Engineer: The target is a bacterial DUF2249 domain-containing protein: MQLIPENAQKVDVEGATVDFYKFEKDGITYYAFDTSRCGPPEPMVNAMAGLKLITAPNVKLIMINHKMPMGLLNKIEENYDIEKEELPDGRVKLVFSYRPGKSEEANLNDSSCHG

The starting nanobody, numbered sequentially, is: QVQLVESGGGVVQPGRSLRLSCAASGFTISDYTMGWYRQAPGKQRELVARIIAGSGYINYADSVKGRFTISRDNSKNTMYLQMNSLKPEDTAVYYCAALRGSLTKPLEEHWGQGTQVTVSS

Backbone model:
């Protein structure tokens, strides 16, 4: 089972250190990245860069990571609607959706985490 | 050809130890999430322990934490499971598996044939 369509396009994202991919499905624009092979601070850096793209309800961010990113979630969980899933190979998948009135309040320029 | 071969299973008394080995050929284990799974008669296969590709992050099932230790030796292309303080509940066929996924490609799975571990008095 593929995580994203075969025809997803690689895109440049400001501040990112890993590849991002973009695709459309059912009127939603998705951005996706995978930091599961990265150590700190790369998961936080790339998540914050990707979240800057989530500015409307029709845009979502997919994050794949090696573990639940508690530092990230502690910083922004109130600012986005977040779906969480464990994948068969032990990685985690998060899907971030815009939350009107809350997403605008997110501090996406602080990539530090406590720990 | 990709192959995983488990060894080190056997019959032991409760409280004893066993060390399982999983020798891999046809691929480099450091590129894969390597794991141990077990299946007891009449039960579903369950995760015991795994090492996530890249990061090296390790997960253990709650039932084995503090007793089992997963490790790997990349120079020998072999994964290990040290099983201490064995209990009758640990009786199962133990499988090693190598899993690799990416955003753009389907999940790749390779499984061994299994090795029996029996803990009984």
């Amino acid at each position: 089972m593929q995580l994203i369509p075969e025809n997803a396009q690689k895109v440049d994202v400001e501040g990112a250190t890993v590849d991002f991919y973009k695709f459309e499905k059912d009127g939603i624009t998705y951005y996706a990245f995978d930091t599961s092979r990265c150590g700190p601070p790369e998961p936080m850096v790339n998540a914050m860069a990707g979240l800057k793209l989530i500015t409307a309800p029709n845009v979502k961010l997919i994050m794949i990571n090696h573990k639940m990113p508690m530092g990230l979630l502690n910083k922004i969980e109130e600012n986005y609607d977040i779906e969480k899933e464990e994948l068969p190979d032990g990685r985690v998948k998060l899907v971030f959706s815009y939350r009107p009135g809350k997403s605008e309040e997110a501090n996406l320029n602080d990539s530090s985490c406590h720990g | 050809q990709v192959q995983l071969v488990e060894s080190g299973g056997g019959v032991v008394q409760p409280g004893r130890s066993l060390r399982l080995s999983c020798a891999a050929s046809g691929f480099t284990i450091s590129d894969y999430t390597m794991g141990w799974y077990r299946q007891a008669p009449g039960k579903q296969r369950e995760l015991v322990a795994r090492i996530i590709a890249g990061s090296g992050y390790i997960n253990y099932a709650d039932s084995v934490k503090g007793r089992f230790t997963i490790s790997r030796d990349n120079s020998k292309n072999t994964m290990y499971l040290q099983m201490n303080s064995l209990k009758p509940e640990d009786t199962a066929v133990y499988y090693c598996a190598a899993l690799r996924g990416s955003l753009t490609k389907p999940l790749e799975e390779h499984w061994g044939q299994g090795t029996q571990v029996t803990v009984s008095s």

Analyst: All structures and binding effects here are computed, so they are plausible estimates rather than measurements.

Engineer: What does L103I+T104F do in the binder's CDR3?

Analyst: L103 nestles among target L3, I4, Y21, A32, F33 and D34, and T104 also touches Y21. The pair is predicted to weaken binding. No reliable pose emerges, so it is only an inference that the new shapes fit this largely hydrophobic patch poorly.

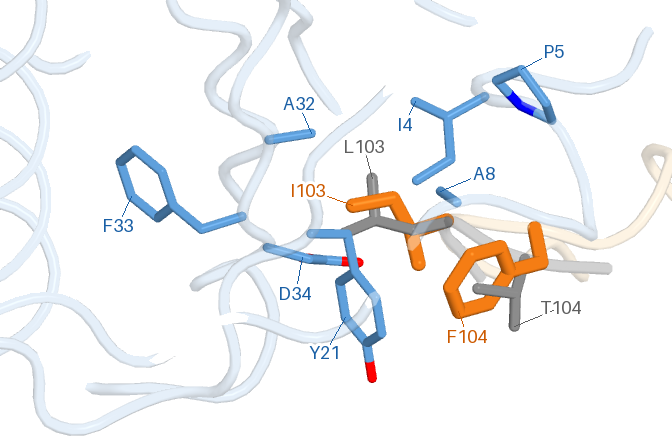
L103I+T104F near target I4, Y21 and F33, with old side chains gray, new ones orange and target residues blue. In every panel, a dashed line is a polar contact in that particular model; the discussion ignores those that don't recur across predictions.

Engineer: What about S55Q in CDR2?

Analyst: S55 rests against target H66. Predicted affinity is higher, making this the current lead. Glutamine hydrogen-bonds to the target's R37 backbone and meets C38 and G39, probably because its greater length brings the amide within reach of that loop.

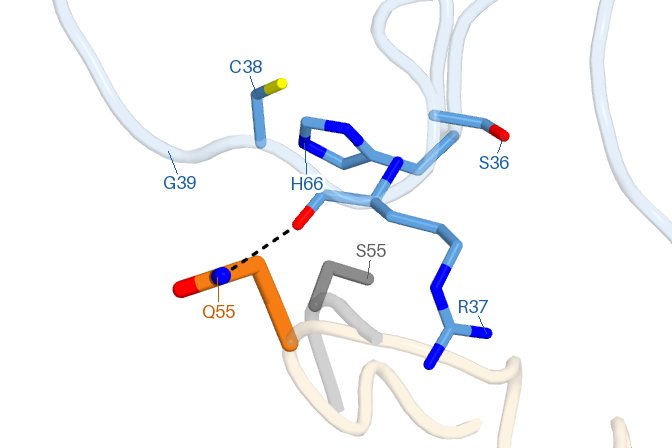
S55Q with target R37, C38, G39 and H66.

Engineer: And S102G+T104I on top of that?

Analyst: S102 grazes target L3 and R91, while T104 touches Y21 and hydrogen-bonds to the Q2 backbone. Predicted affinity is essentially unchanged, so neither is kept. The G102 backbone bonds to target R91, and I104 contacts I4, E6 and Y21 but loses the Q2 bond. Gains and losses may cancel.

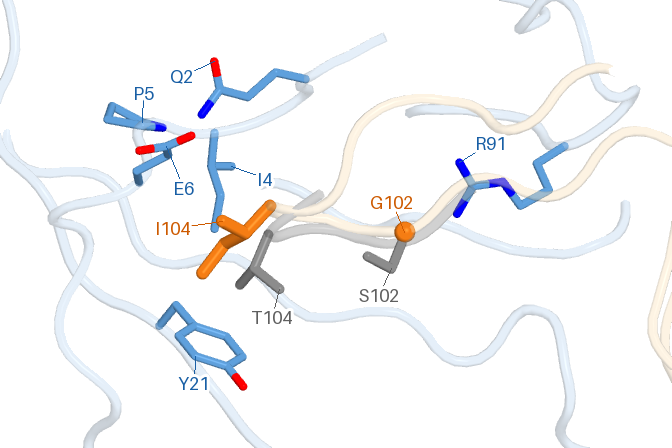
S102G+T104I with target Q2, I4, E6, Y21 and R91.

Engineer: How does G54Q+L103V fare?

Analyst: G54 in CDR2 skims target R37, and L103 fills the patch around Y21 and F33. The variant is predicted to diminish binding sharply. It has no dependable pose; valine may underfill the patch, or glutamine may crowd CDR2.

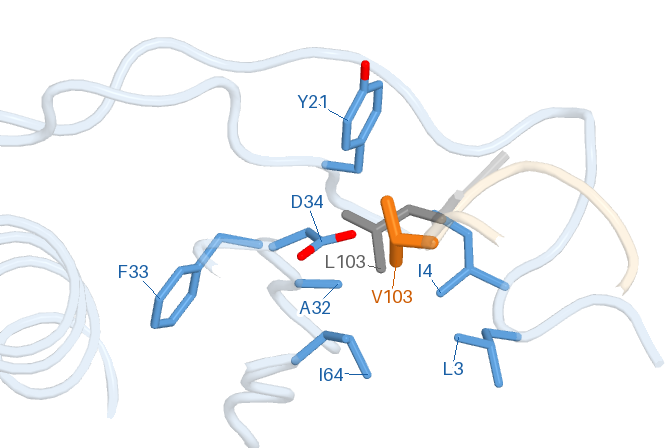
L103V with target L3, I4, Y21 and F33.

Engineer: What happens with L99I?

Analyst: L99 in CDR3 lies against target D89. The replacement is predicted to be damaging. Isoleucine still reaches D89, but binder L107 loses it while T33 gains it. Branching nearer the backbone may shift the neighboring packing.

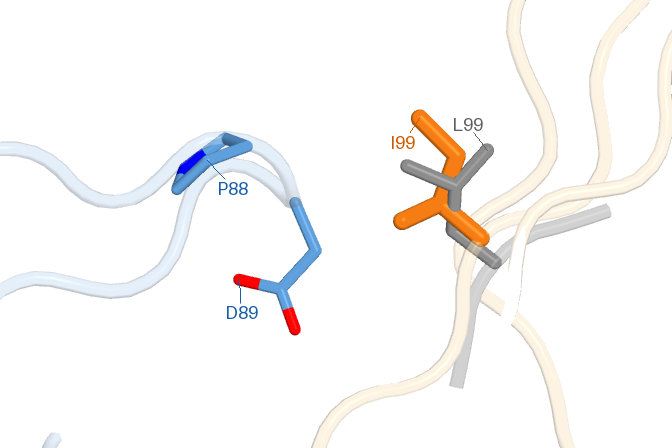
L99I beside target P88 and D89.

Engineer: And L99F+R100L?

Analyst: L99 contacts target D89, whereas R100 has no consistent partner. Together the replacements are predicted to strengthen binding, and both join the current lead. F99 stays on D89, L100 brushes target R37, and binder I52 gains target H66. The ring may pack better, or removing a positive charge near R37 may help; the effects cannot be separated.

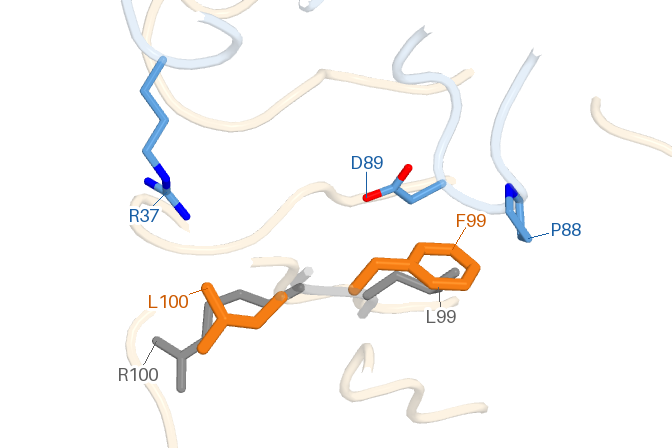
L99F+R100L with target R37, P88 and D89.

Engineer: What does L107H do?

Analyst: L107 in CDR3 also leans on target D89. Predicted affinity is much lower. No trustworthy pose results, but the polar ring plausibly substitutes poorly for leucine's nonpolar packing.

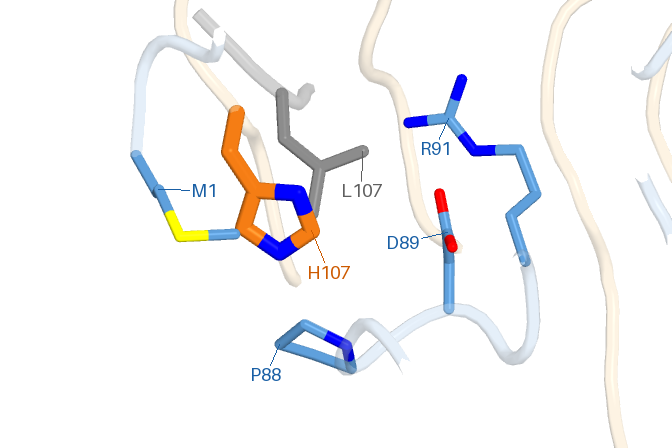
L107H with target M1, P88, D89 and R91.

Engineer: How about T33Q+G54Y?

Analyst: T33 in CDR1 lightly touches target D89, as G54 does R37. This pair is predicted to weaken binding greatly. Q33 reaches target R91 and Y54 meets R37, but binder D31 loses its backbone hydrogen bond to R37, and Q55 leaves target C38 and G39. The added bulk seems to displace existing contacts.

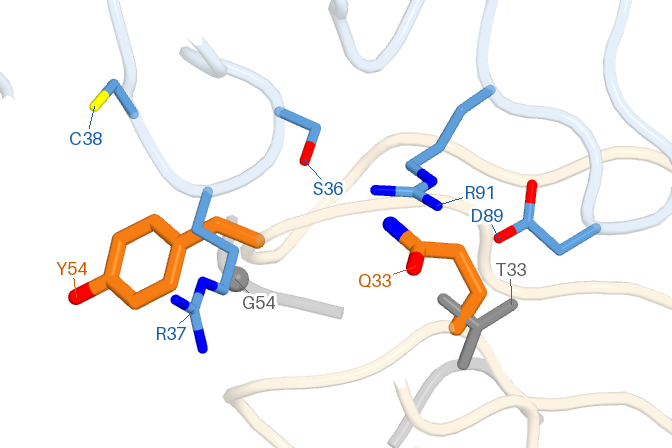
T33Q+G54Y with target R37, C38, D89 and R91.

Engineer: And A53W+Q55W in CDR2?

Analyst: A53 just reaches target S36 and R37, while Q55 holds the loop from R37 to G39. The variant is predicted to be severely damaging. W53 only grazes R37, though W55 bonds to the target's C38 backbone and covers G39, P40 and H66. These contacts don't explain the drop.

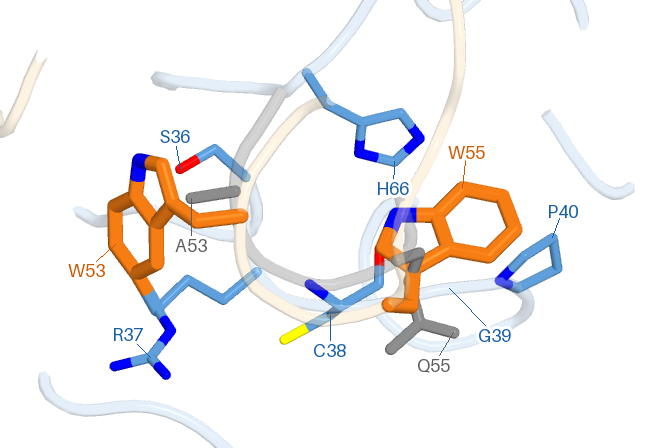
A53W+Q55W with target R37, C38, P40 and H66.

Engineer: What comes of Y57F+P106A?

Analyst: Y57 in CDR2 lies along target H66 and K67, and P106 in CDR3 touches Q2. Predicted affinity is lower. F57 keeps only H66, and A106 shifts to target M1. Losing either the hydroxyl or proline's rigidity could be responsible.

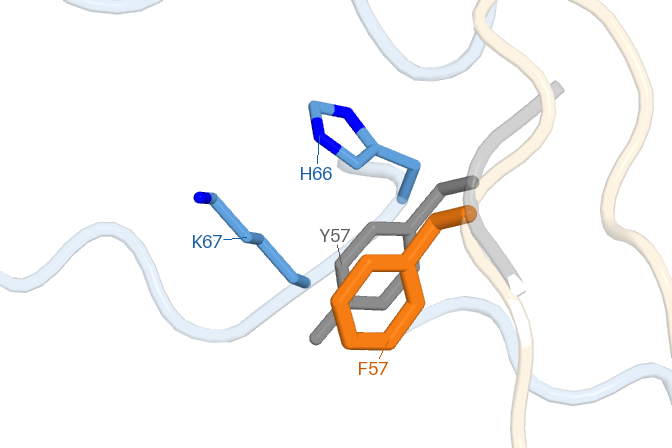
Y57F beside target H66 and K67.

Engineer: What about F99Y+L107Y?

Analyst: Both existing residues press on target D89. The tyrosines are predicted to diminish binding substantially. Y99 keeps D89, and Y107 touches target L3 and hydrogen-bonds with M1 and R91, while binder R50 loses its salt bridge to target E86. The larger side chains may reseat the binder unfavorably.

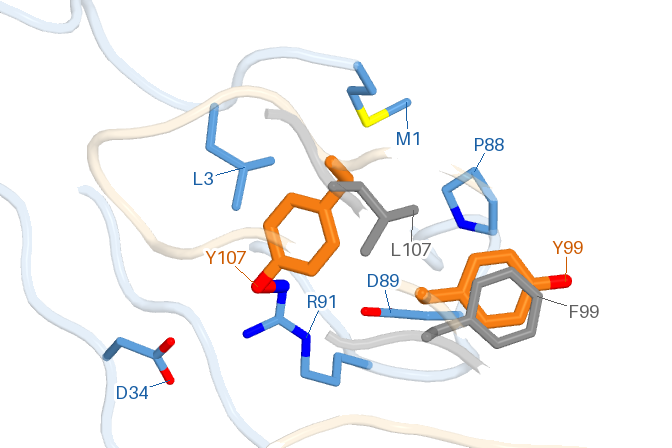
F99Y+L107Y with target M1, L3, D89 and R91.

Engineer: And Y57H+F99E?

Analyst: Y57 contacts target H66 and K67, and F99 covers D89. Predicted affinity is far lower. The pose is uncertain, but glutamate beside the acidic D89 could be repelled, and histidine may contribute too.

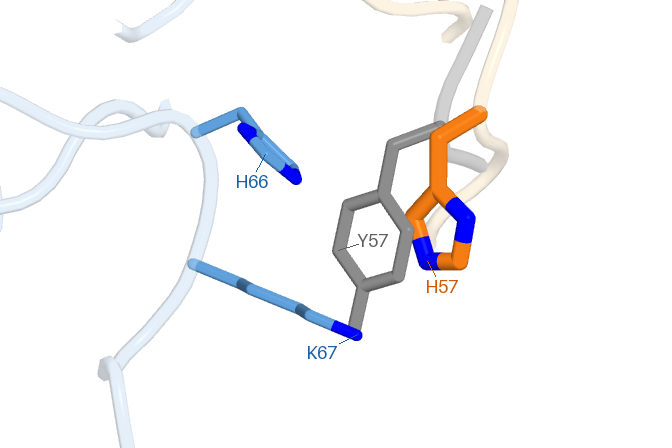
Y57H, laid onto the earlier design's pose, with target H66 and K67.

Engineer: How does F99W alone compare?

Analyst: F99 sits on target D89, and tryptophan there is predicted to weaken binding. It adds target P88, but binder Q55 loses G39 and L103 loses A32. The bigger ring may disturb the fit elsewhere.

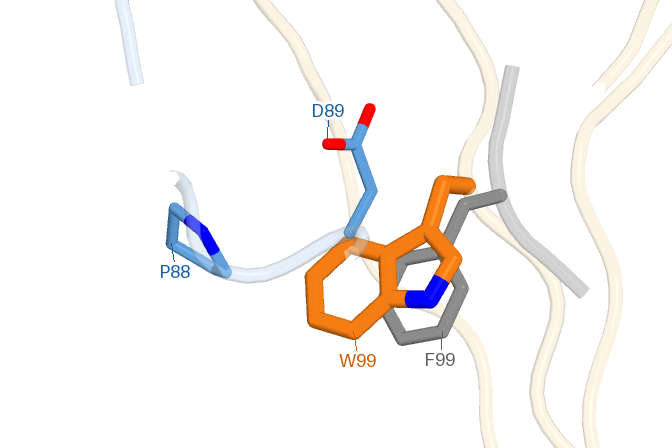
F99W beside target P88 and D89.

Engineer: What does G54E+L107N give?

Analyst: G54 is in slight contact with target R37, and L107 rests on D89. The combination is predicted to be very damaging. No convincing pose remains. Any attraction between glutamate and R37 is presumably outweighed by losing glycine's compactness, leucine's nonpolar surface, or both.

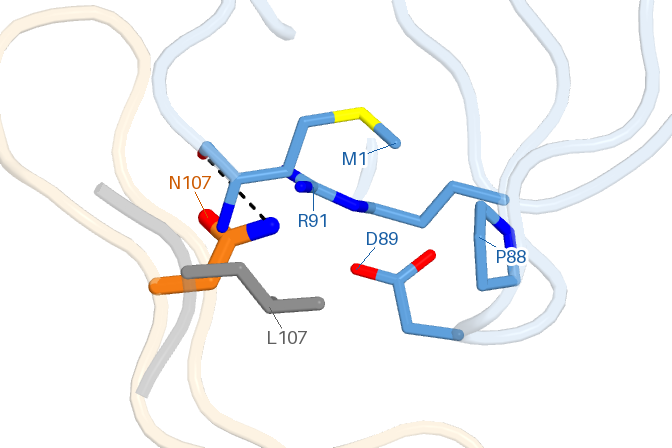
L107N with target M1, P88, D89 and R91.

Engineer: And R50H+F99H?

Analyst: R50 in CDR2 forms a salt bridge with target E86, bonds to the D89 backbone and touches G90; F99 also contacts D89. Predicted affinity falls steeply. H50 retains only G90, H99 stays on D89, and binder Q55 loses its bond to target R37. Histidine probably lacks arginine's reach, though either replacement could matter.

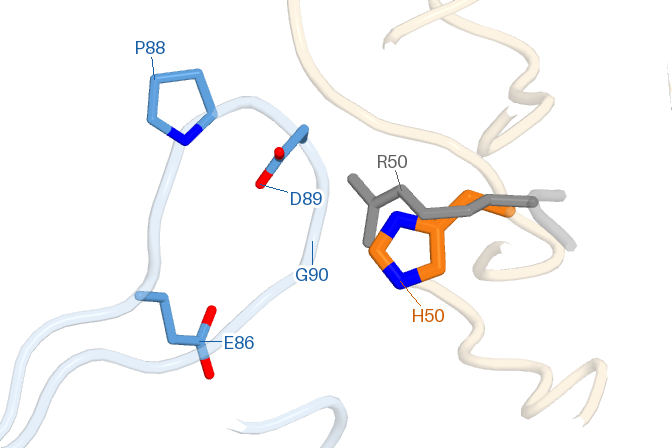
R50H with target E86, D89 and G90.

Engineer: How about I52F+T104Q?

Analyst: I52 in CDR2 touches target H66 and G90, while T104 meets I4 and Y21 and bonds to the Q2 backbone. The pair is predicted to boost binding and enters the current lead. F52 adds target R91; Q104 keeps I4 and Y21 and bonds to the E6 and A8 backbones. Binder L103 gains a backbone bond with target L3. Together these apparently outweigh the loss of R50's salt bridge and of contacts with target K67 and A32.

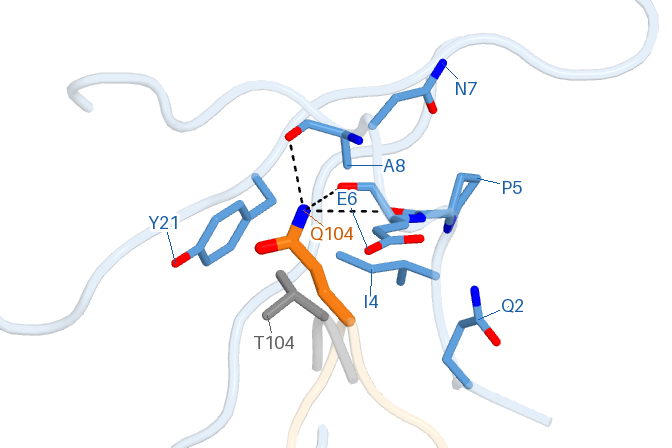
T104Q with target I4, E6, A8 and Y21.

Engineer: What does K105G do?

Analyst: K105 in CDR3 only brushes target Q2. The replacement is predicted to diminish binding. Glycine skims target M1 and Q2, and binder L103 loses its packing against target L3, perhaps because the loop becomes more flexible.

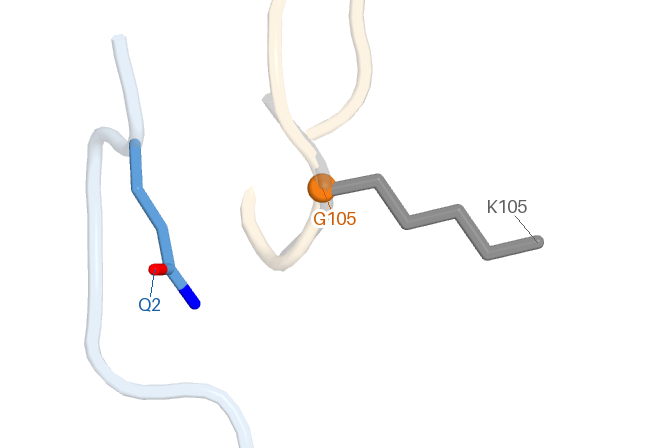
K105G beside target Q2.

Engineer: Which design is best overall?

Analyst: The one carrying I52F+S55Q+L99F+R100L+T104Q, with a confidently modelled interface and much higher predicted affinity than the start: QVQLVESGGGVVQPGRSLRLSCAASGFTISDYTMGWYRQAPGKQRELVARIFAGQGYINYADSVKGRFTISRDNSKNTMYLQMNSLKPEDTAVYYCAAFLGSLQKPLEEHWGQGTQVTVSS

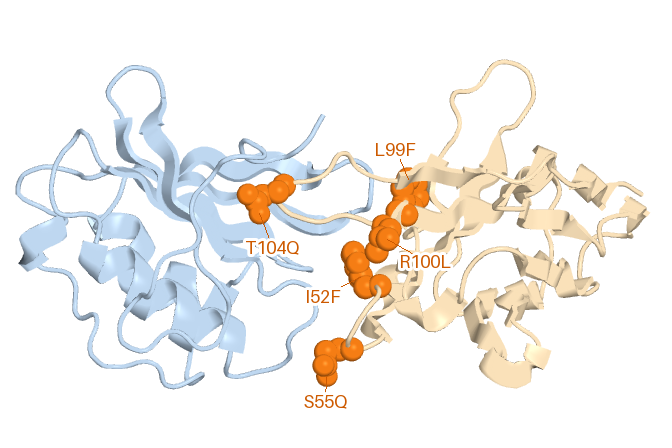
The final complex, with the target pale blue, the binder pale orange and side chains differing from the start as orange spheres.

Engineer: So what does this target want from a binder?

Analyst: The predictions favor leucine at binder position 103, against target I4, Y21 and F33, with F99 and L107 on the loop around target D89. They favor glutamines at 55 and 104, whose amides reach the target's backbone, and aromatic rings at 52 and 57 beside target H66. The support for F52, F99, L100 and Q104 comes mainly from paired replacements. Binder D31 and R50 supply hydrogen bonds to target R37 and D89, while the E86 salt bridge appears dispensable.

The predictions disfavor isoleucine or tryptophan at 99, histidine at 107 and glycine at 105. Paired variants also argue, less directly, against enlarging G54, reshaping L103, shortening R50, loading CDR2 with tryptophans or making 99 and 107 more polar. Extra contacts alone do not ensure higher predicted affinity.